Student: The surface this nanobody covers spans helices, strands and loops, mixing acidic side chains with aromatic ones. It belongs to an Activator of Hsp90 ATPase homologue 1/2-like C-terminal domain-containing protein from Actinomycetes.

The target sequence is MSPTPTGRLFGDDLVLTRTFRAPIDDVWASLTEPDRTARWFGPWQGDAAPGRPIKVQMAQEEDQPWMDMTIDACERPRRLALSAVDDYGAWHLDLTLTETAGVTELRFTQHLTGKESVGEVGPGWEYYLDLLVASRDGTPAPTFDDYYPAMKEHFESQR

The starting nanobody is QVQLVETGGGLVQAGGSLRLSCVASGGWIIEDKYGWFRQAPGKERDFVAGIMFVFFQYYYQDSVKGRFTISRDNAKNTVYLQMNSLKPEDTAVYYCKASDSPDQPKSLNYHVWGRGTLVTVSS

In silico complex, binder last:
């Protein structure tokens, strides 16, 4: 079944959501523990404290490069804010979890600077969030070719 | 020592196209972040386009969006800037820049510029 885009732009915010029938602390572990993040995003190293740098290995990317990130806020189990900024580009991420009646919702927000090409950024995050879902469900990982360029117009039409 | 060499500049009429290449030599590392900058006469060096390699994060100055495309060929250690629908305002020396990530476990924590390639767009 081909994936359907979920992301929406609200002003300068790109927002995607996913839901999990799981406790908030278990979903939080998928976002923050290196062995869990390794299953969808990549393992990481460093001190997991606000204001501290970490290094993330992008396990799903070609050649699995390491990426520098800063933890901007870590309010267990409800909020994780991350950033990566340099001369070439920037991303500012804000992840929040809310649990209601045994269902945990992840709200993934990228705060856009206005320089991003949303037709590439949007499908990329759809793909990574579906990797997260698959890593938890034990289902086959999604294939990026099903997301890009198929979802490009969905995001570009909202600018 | 890592070196960047830009090629592909030249004289072109308004509305034309050019493709710039930036070839890295001396053991360049795939993890590096790449960007194109330009400097018009009497102006400061200005950002044009960049790749934050790992997340499909492509960045463009507003004045070049839709006309310019940055891309990378890792097999050739080359970064490209495809420039279409060129305007006289695009006349500048174009520089390639690469940076090692300062937080990579084995990073050398440096950045380097190419020598630049002149692009002249006549009206």
């Amino acid at each position: 079944m081909s994936p359907t885009p979920t992301g929406r732009l609200f002003g300068d915010d790109l927002v995607l959501t996913r839901t999990f029938r799981a406790p908030i602390d278990d979903v939080w572990a998928s976002l923050t523990e290196p062995d869990r993040t390794a299953r969808w995003f990549g393992p990481w190293q460093g001190d997991a404290a606000p204001g501290r740098p970490i290094k993330v290995q992008m396990a799903q990317e070609e050649d699995q490069p390491w990426m520098d990130m800063t933890i901007d806020a870590c309010e267990r189990p409800r909020r994780l804010a991350l950033s990566a900024v340099d001369d070439y580009g920037a991303w500012h991420l804000d992840l929040t979890l809310t649990e209601t009646a045994g269902v945990t919702e992840l709200r993934f927000t990228q705060h856009l600077t206005g320089k991003e090409s949303v037709g590439e950024v949007g499908p990329g995050w759809e793909y990574y969030l579906d990797l997260l879902v698959a890593s938890r469900d034990g289902t086959p990982a999604p294939t990026f070719d099903d997301y890009y360029p198929a979802m490009k117009e969905h995001f570009e039409s909202q600018r | 020592q890592v070196q960047l060499v830009e090629t592909g500049g030249g004289l072109v009429q308004a509305g034309g196209s050019l493709r710039l290449s930036c070839v890295a030599s001396g053991g360049w590392i795939i993890e590096d972040k790449y960007g194109w900058f330009r400097q018009a006469p009497g102006k400061e060096r200005d950002f044009v386009a960049g790749i934050m390699f790992v997340f499909f994060q492509y960045y463009y100055q507003d004045s070049v969006k839709g006309r310019f495309t940055i891309s990378r060929d890792n097999a050739k250690n080359t970064v490209y800037l495809q420039m279409n629908s060129l305007k006289p305002e695009d006349t500048a020396v174009y520089y390639c820049k690469a940076s090692d990530s300062p937080d990579q476990p084995k990073s050398l924590n440096y950045h380097v510029w190419g020598r630049g390639t002149l692009v002249t767009v006549s009206s």

Tutor: All structures and binding effects here are computed, not measured, and may be mistaken. Numbering runs sequentially along each chain, without an antibody scheme. Each mutant is compared with the parent sequence, meaning the best design so far.

Student: What does Asp103 to Asn do in the binder's CDR3 loop?

Tutor: It is predicted to weaken binding. Neither this mutant nor the start can be placed reliably on the target, so contacts offer no explanation.

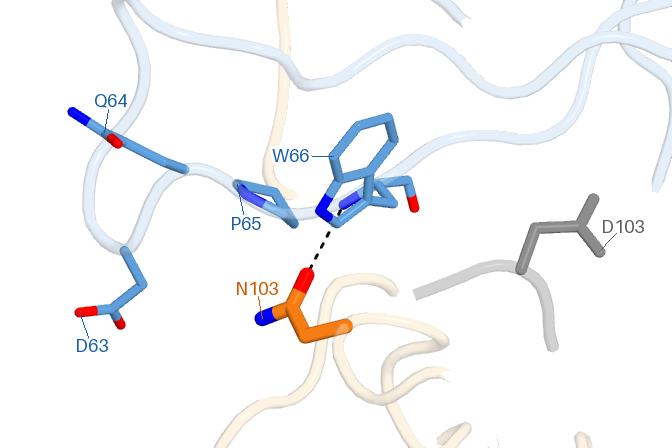
Asp103 to Asn, with the old binder overlaid on the new pose, the old side chain gray, the new one orange, and target Asp63, Gln64, Pro65 and Trp66 blue. Dashes in these pictures mark polar contacts in a single prediction; a bond that most other predictions lack is treated as absent in the text.

Student: And Glu31 to Met in CDR1, with Phe56 to Pro in CDR2?

Tutor: Computed binding goes down. The placement remains uncertain, and neither edit can be singled out.

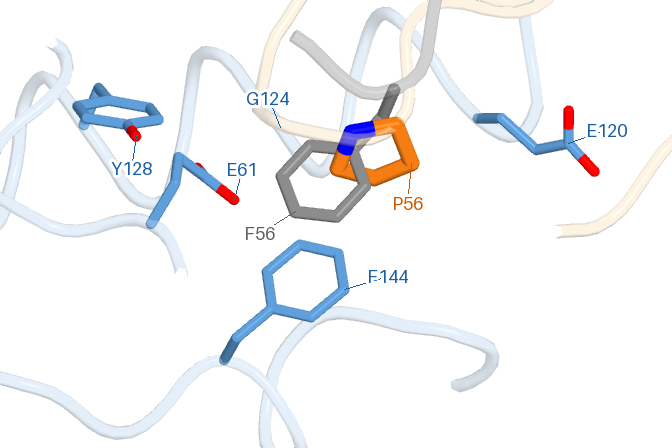
Phe56 to Pro, with target Glu61, Gly124 and Tyr128.

Student: What about Gly35 to Phe in CDR1, with Asp103 to Arg?

Tutor: This mutant is expected to be a weaker binder, again without a dependable structure to interpret. The start remains the parent sequence.

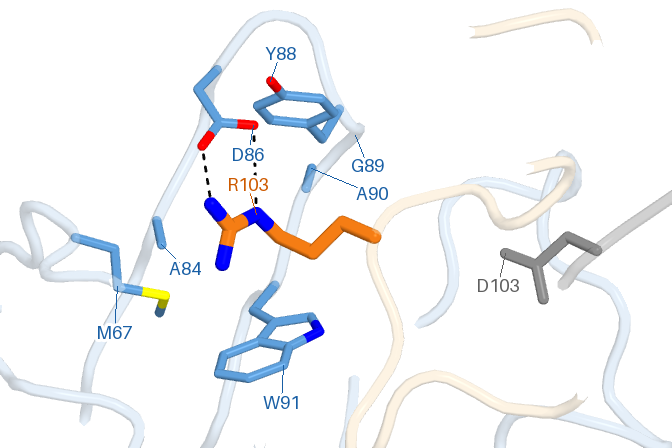
Asp103 to Arg, with the old binder overlaid on the new pose near target Asp86, Tyr88 and Trp91.

Student: Tyr34 to Val in CDR1, with Phe53 to Leu in CDR2?

Tutor: The mutant is predicted to bind far more tightly, and both edits enter the parent sequence. The binder now has a defined position, with its Leu53 nestled against target Met58, Glu61, Met67 and Trp91 and its Val34 grazing target Tyr88. Leucine may fit that largely hydrophobic patch better than a rigid ring, though either edit could be responsible.

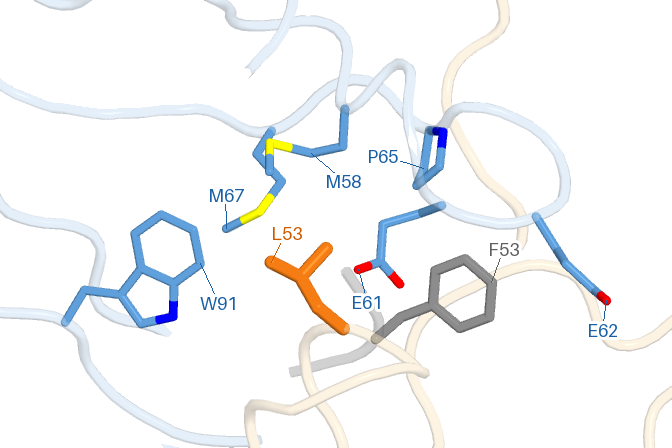
Phe53 to Leu, with target Met58, Glu61, Met67 and Trp91.

Student: How about Gly35 to Arg, with Tyr58 to Met in CDR2?

Tutor: Computed binding falls sharply, and the binder sits differently. Its position 35 goes from brushing target Tyr88 to forming salt bridges with target Glu61, Glu62 and Asp63. Binder position 58 gives up a backbone hydrogen bond to target Ser117 and packing against Glu120, moving to Tyr88. The new charge pairs apparently cannot compensate for the lost arrangement.

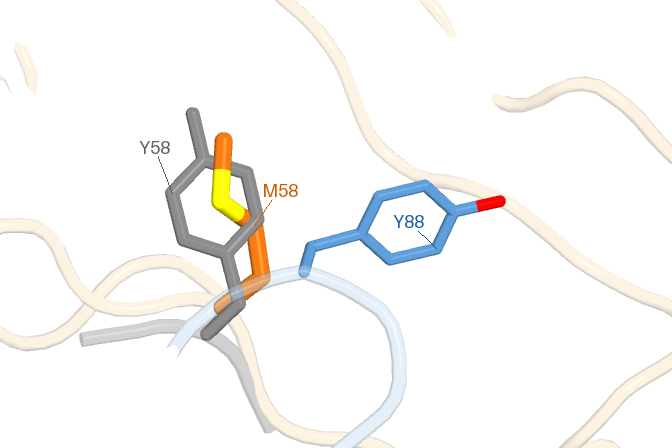
Tyr58 to Met, with the old binder overlaid on the new pose near target Tyr88.

Student: Met52 to Tyr, Gln57 to Leu and Tyr59 to Met, all in CDR2?

Tutor: Together they are predicted to be very damaging. Binder Met52 lies against target Ala84 and the stretch from Tyr88 to Trp91, whereas tyrosine shifts toward Met67 and Asp86. Binder Leu57 cannot make glutamine's hydrogen bond to target Trp91, and binder Met59 loses tyrosine's bond to the target's Ala90 backbone. Any of these may contribute.

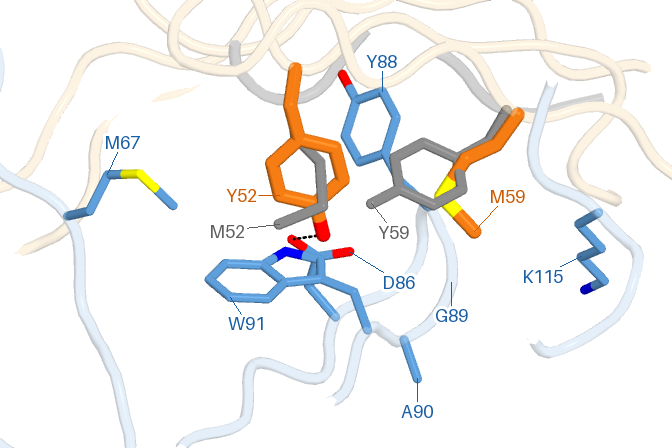
Tyr59 to Met and Met52 to Tyr, with target Asp86, Ala90, Trp91 and Lys115.

Student: What does Ser107 to Asp do in CDR3?

Tutor: It is predicted to strengthen binding and is carried forward. Serine has no lasting contact, while aspartate just reaches target Lys55, whose positive charge may attract it. Elsewhere, binder Arg72 and Asn74 gain a salt bridge and a hydrogen bond, respectively, to target Asp63, and binder Phe55 meets target Tyr127, although binder Pro105 loses its bond to target Lys55. The benefit may be largely indirect.

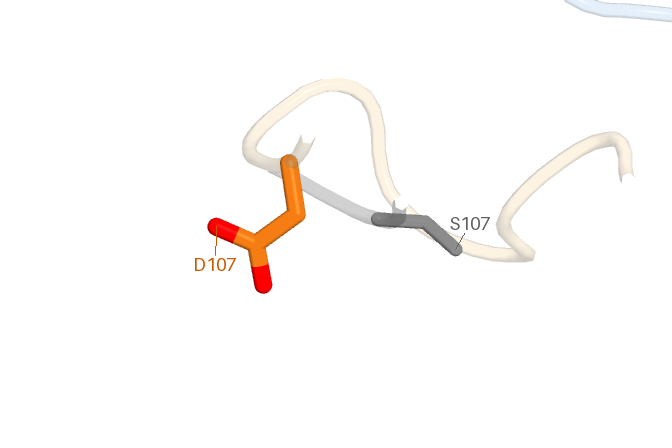
Ser107 to Asp, with no target residue near enough to draw.

Student: And Met52 to Ser?

Tutor: This mutant is expected to be a much weaker binder. Methionine's packing around target Ala84 and Trp91 gives way to an uncertain placement. Serine is probably too short and polar to cover that surface.

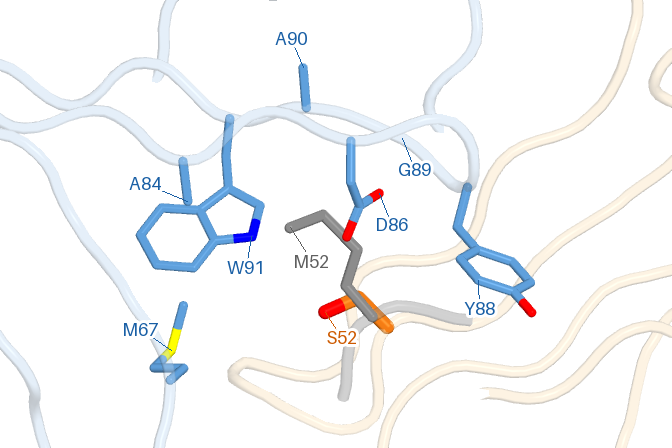
Met52 to Ser, with target Ala84, Tyr88 and Trp91.

Student: Ile30 to Ser in CDR1, with Gln104 to Ser in CDR3?

Tutor: Computed binding drops steeply. Binder Ser30 turns a glancing contact with target Asp63 into a hydrogen bond, and binder position 104, previously free, skims target Lys55 and Trp66. But the binder loses its Arg72 salt bridge, its Phe56 packing against target Val121 and its Gln61 bond to target Lys115, which may outweigh those gains.

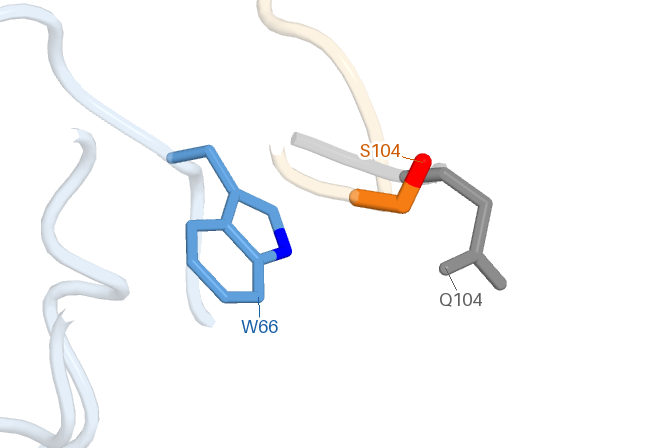
Gln104 to Ser, with target Trp66.

Student: What about Ile30 to Ser alone?

Tutor: It is predicted to weaken binding, though less than the pair, suggesting that the edit at 104 adds harm there. Either side chain only grazes target Asp63, but binder Arg72 and Asn74 lose their links to it, and binder Asp32 approaches the like-charged target Glu61. Isoleucine may help position the loop.

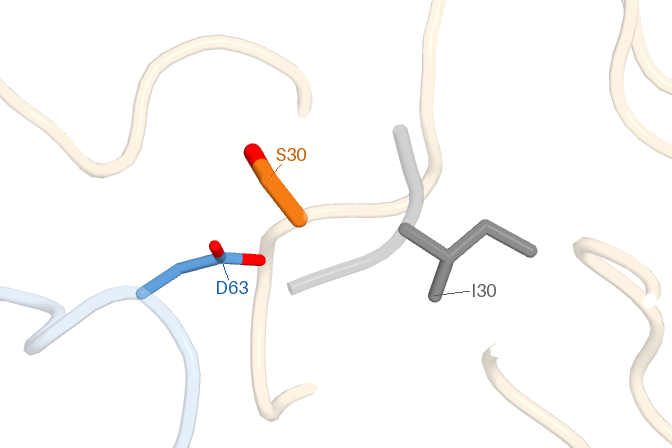
Ile30 to Ser, with the old binder overlaid on the new pose near target Asp63.

Student: Gly50 to Val with Phe56 to Ile, both in CDR2?

Tutor: The mutant is predicted to bind far more weakly and has no reliable placement. In the parent sequence, Gly50 brushes target Tyr88, while Phe56 bonds backbone to backbone with target Val121 and lies against helical Gly124, Trp125 and Tyr128. Losing the ring or crowding the glycine site could each explain this.

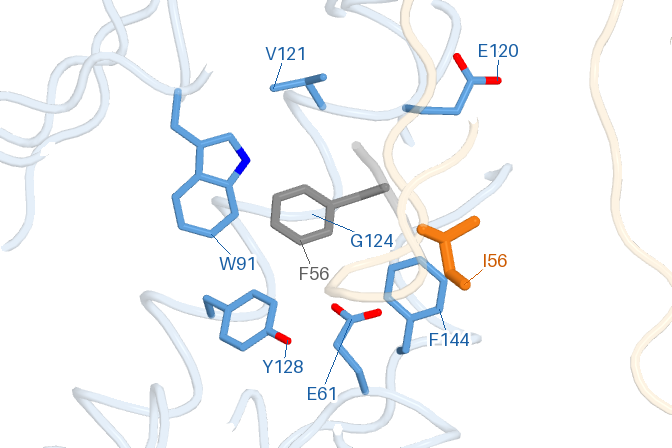
Phe56 to Ile, overlaid on the earlier pose near target Val121, Gly124 and Tyr128.

Student: And Lys97 to Asn with Asp103 to Val, in CDR3?

Tutor: They are predicted to be highly damaging, leaving the complex ill-defined. Binder Lys97 forms a salt bridge with target Asp87 and rests against Tyr88, whereas binder Asp103 has no steady partner. The lost positive charge is a plausible cause, but it is not isolated.

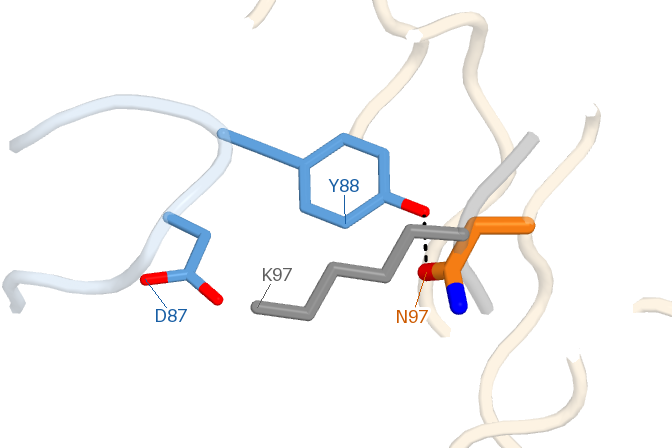
Lys97 to Asn, with target Asp87 and Tyr88.

Student: What happens with Leu53 to Arg?

Tutor: Computed binding goes down greatly. Arginine trades leucine's packing against target Met58, Glu61, Met67 and Trp91 for a hydrogen bond to the Glu62 backbone. That greasy patch seems a poor home for a charge.

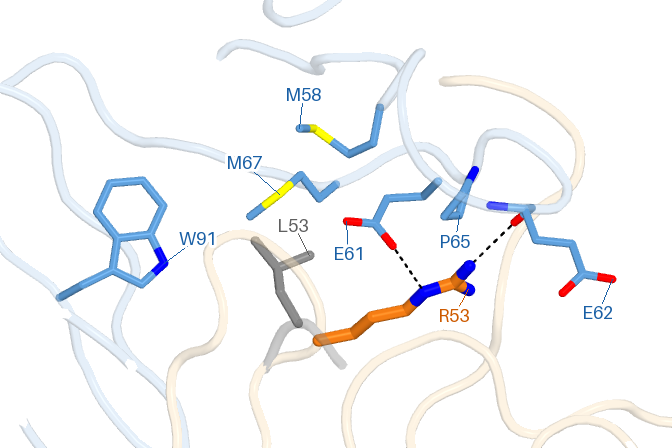
Leu53 to Arg, with target Met58, Glu62, Met67 and Trp91.

Student: And Phe55 to Lys in CDR2?

Tutor: It is predicted to be tolerated, with essentially no change, so the parent sequence stays. Lysine keeps the backbone bond to target Glu61 and the packing against Glu61, Tyr127 and Phe144, adding a bond to the Gln60 backbone. Its long carbon chain may stand in for the ring.

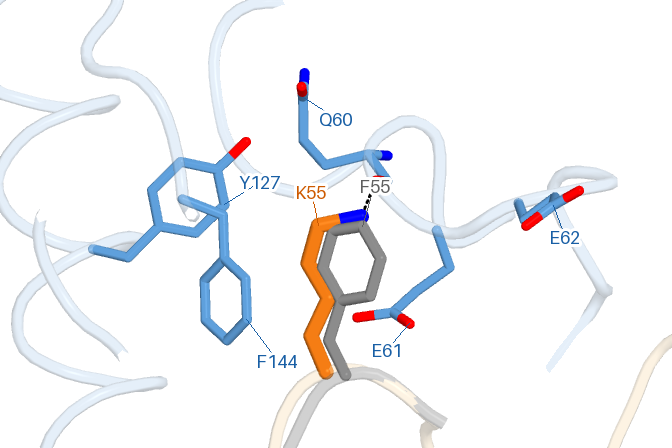
Phe55 to Lys, with target Gln60, Glu61, Tyr127 and Phe144.

Student: How about Glu31 to Arg, Val54 to Ile and Phe55 to Leu?

Tutor: This mutant is expected to be a stronger binder, and all three edits are kept. Binder Arg31 packs against target Asp63, which glutamate only skims, perhaps because like-charge repulsion is gone. Binder Ile54 stays peripheral, and Leu55 preserves phenylalanine's contacts. Binder Asp103 also gains a backbone bond to target Trp66, while binder Asn74 loses its bond to target Asp63. No single edit can take the credit.

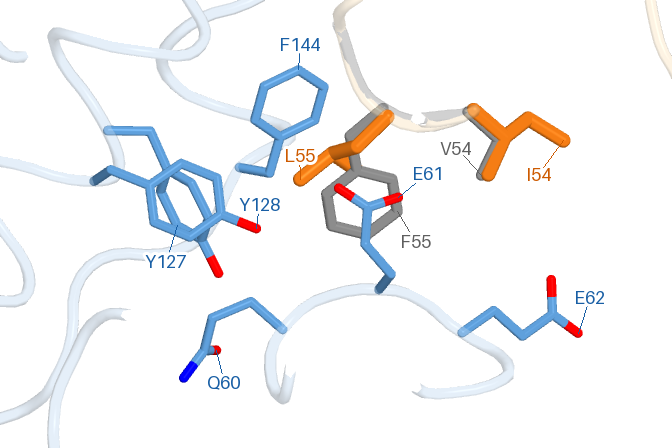
Phe55 to Leu and Val54 to Ile, with target Glu61, Tyr127 and Phe144.

Student: What does Tyr59 to Asp do?

Tutor: It is predicted to weaken binding severely. Aspartate still bonds to the target's Ala90 backbone and touches Gly89 and Lys115, but packing against Ala90 and Glu116 disappears, and binder Leu53 loses target Met67. The ring's breadth seems to matter beyond the hydrogen bond.

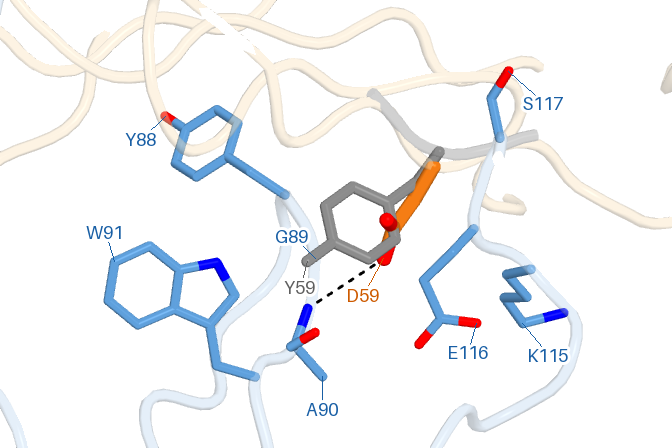
Tyr59 to Asp, with target Gly89, Ala90, Lys115 and Glu116.

Student: Phe56 to Asp, with Ser101 to Leu in CDR3?

Tutor: Computed binding plunges, and no trustworthy arrangement remains. Aspartate puts a charge where the ring meets the target helix, and leucine removes the hydroxyl from a residue that bonds to the target's Trp66 backbone and touches Pro65. Both could hurt.

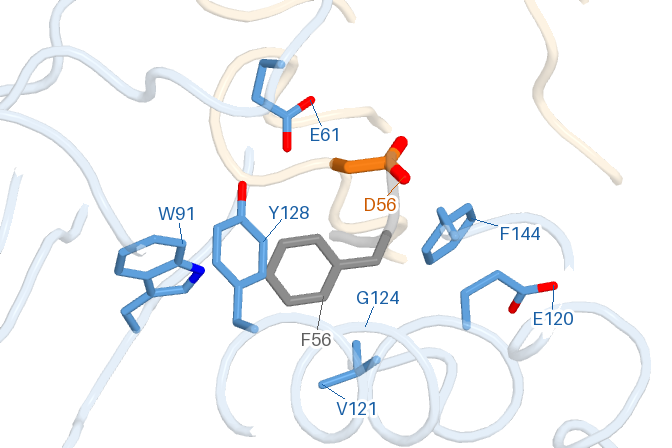
Phe56 to Asp, overlaid on the earlier pose near target Val121, Gly124 and Tyr128.

Student: And Arg31 to Asn, Tyr59 to Glu and, in CDR3, Ser99 to Trp?

Tutor: The mutant is predicted to bind much more weakly, and its position becomes uncertain. In the parent sequence, Arg31 meets target Asp63, Tyr59 spans target Ala90 and Lys115, and Ser99 packs against target Tyr88 with a backbone bond. Another acid at 59 may repeat aspartate's problem, though the other edits could contribute.

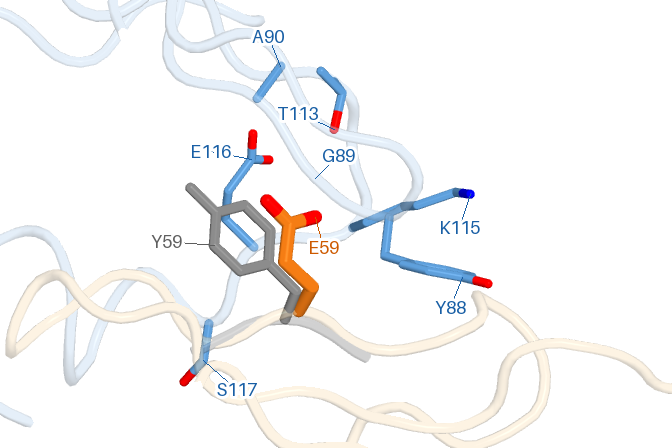
Tyr59 to Glu, with target Ala90, Lys115 and Glu116.

Student: Which design comes out best overall?

Tutor: The one carrying Glu31 to Arg, Tyr34 to Val, Phe53 to Leu, Val54 to Ile, Phe55 to Leu and Ser107 to Asp. It is predicted to bind far more tightly than the start, with a confidently modelled interface.

Its sequence is QVQLVETGGGLVQAGGSLRLSCVASGGWIIRDKVGWFRQAPGKERDFVAGIMLILFQYYYQDSVKGRFTISRDNAKNTVYLQMNSLKPEDTAVYYCKASDSPDQPKDLNYHVWGRGTLVTVSS

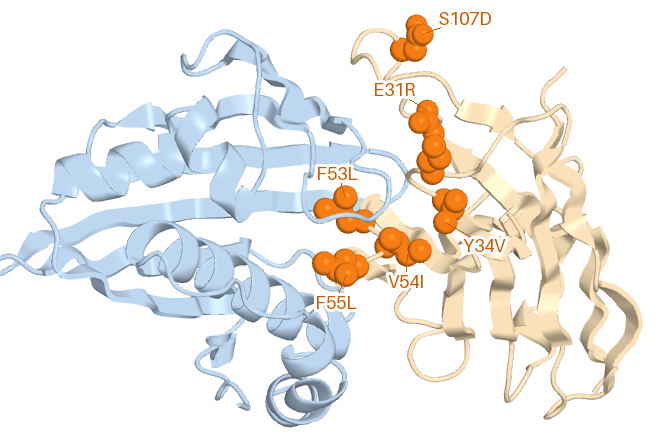
The whole final complex, with the target pale blue, the binder pale orange and side chains that differ from the start as orange spheres.

Student: So what does this target want from a binder?

Tutor: The predictions favor hydrophobic packing centered on CDR2: methionine at 52, leucine at 53 against the target's methionines and Trp91, and tyrosine at 59. Binder Phe56 on the helix, Tyr58 beside target Ser117 and Lys97 opposite target Asp87 also look worth keeping, though that evidence comes from combined edits. Binder position 55 accepts phenylalanine, lysine or leucine. At the binder's edges, the predictions favor Ile30, Asp107 and possibly Arg31. They argue against a small polar residue at 52, arginine at 53, an acid at 59, and new polar contacts bought at the cost of established packing.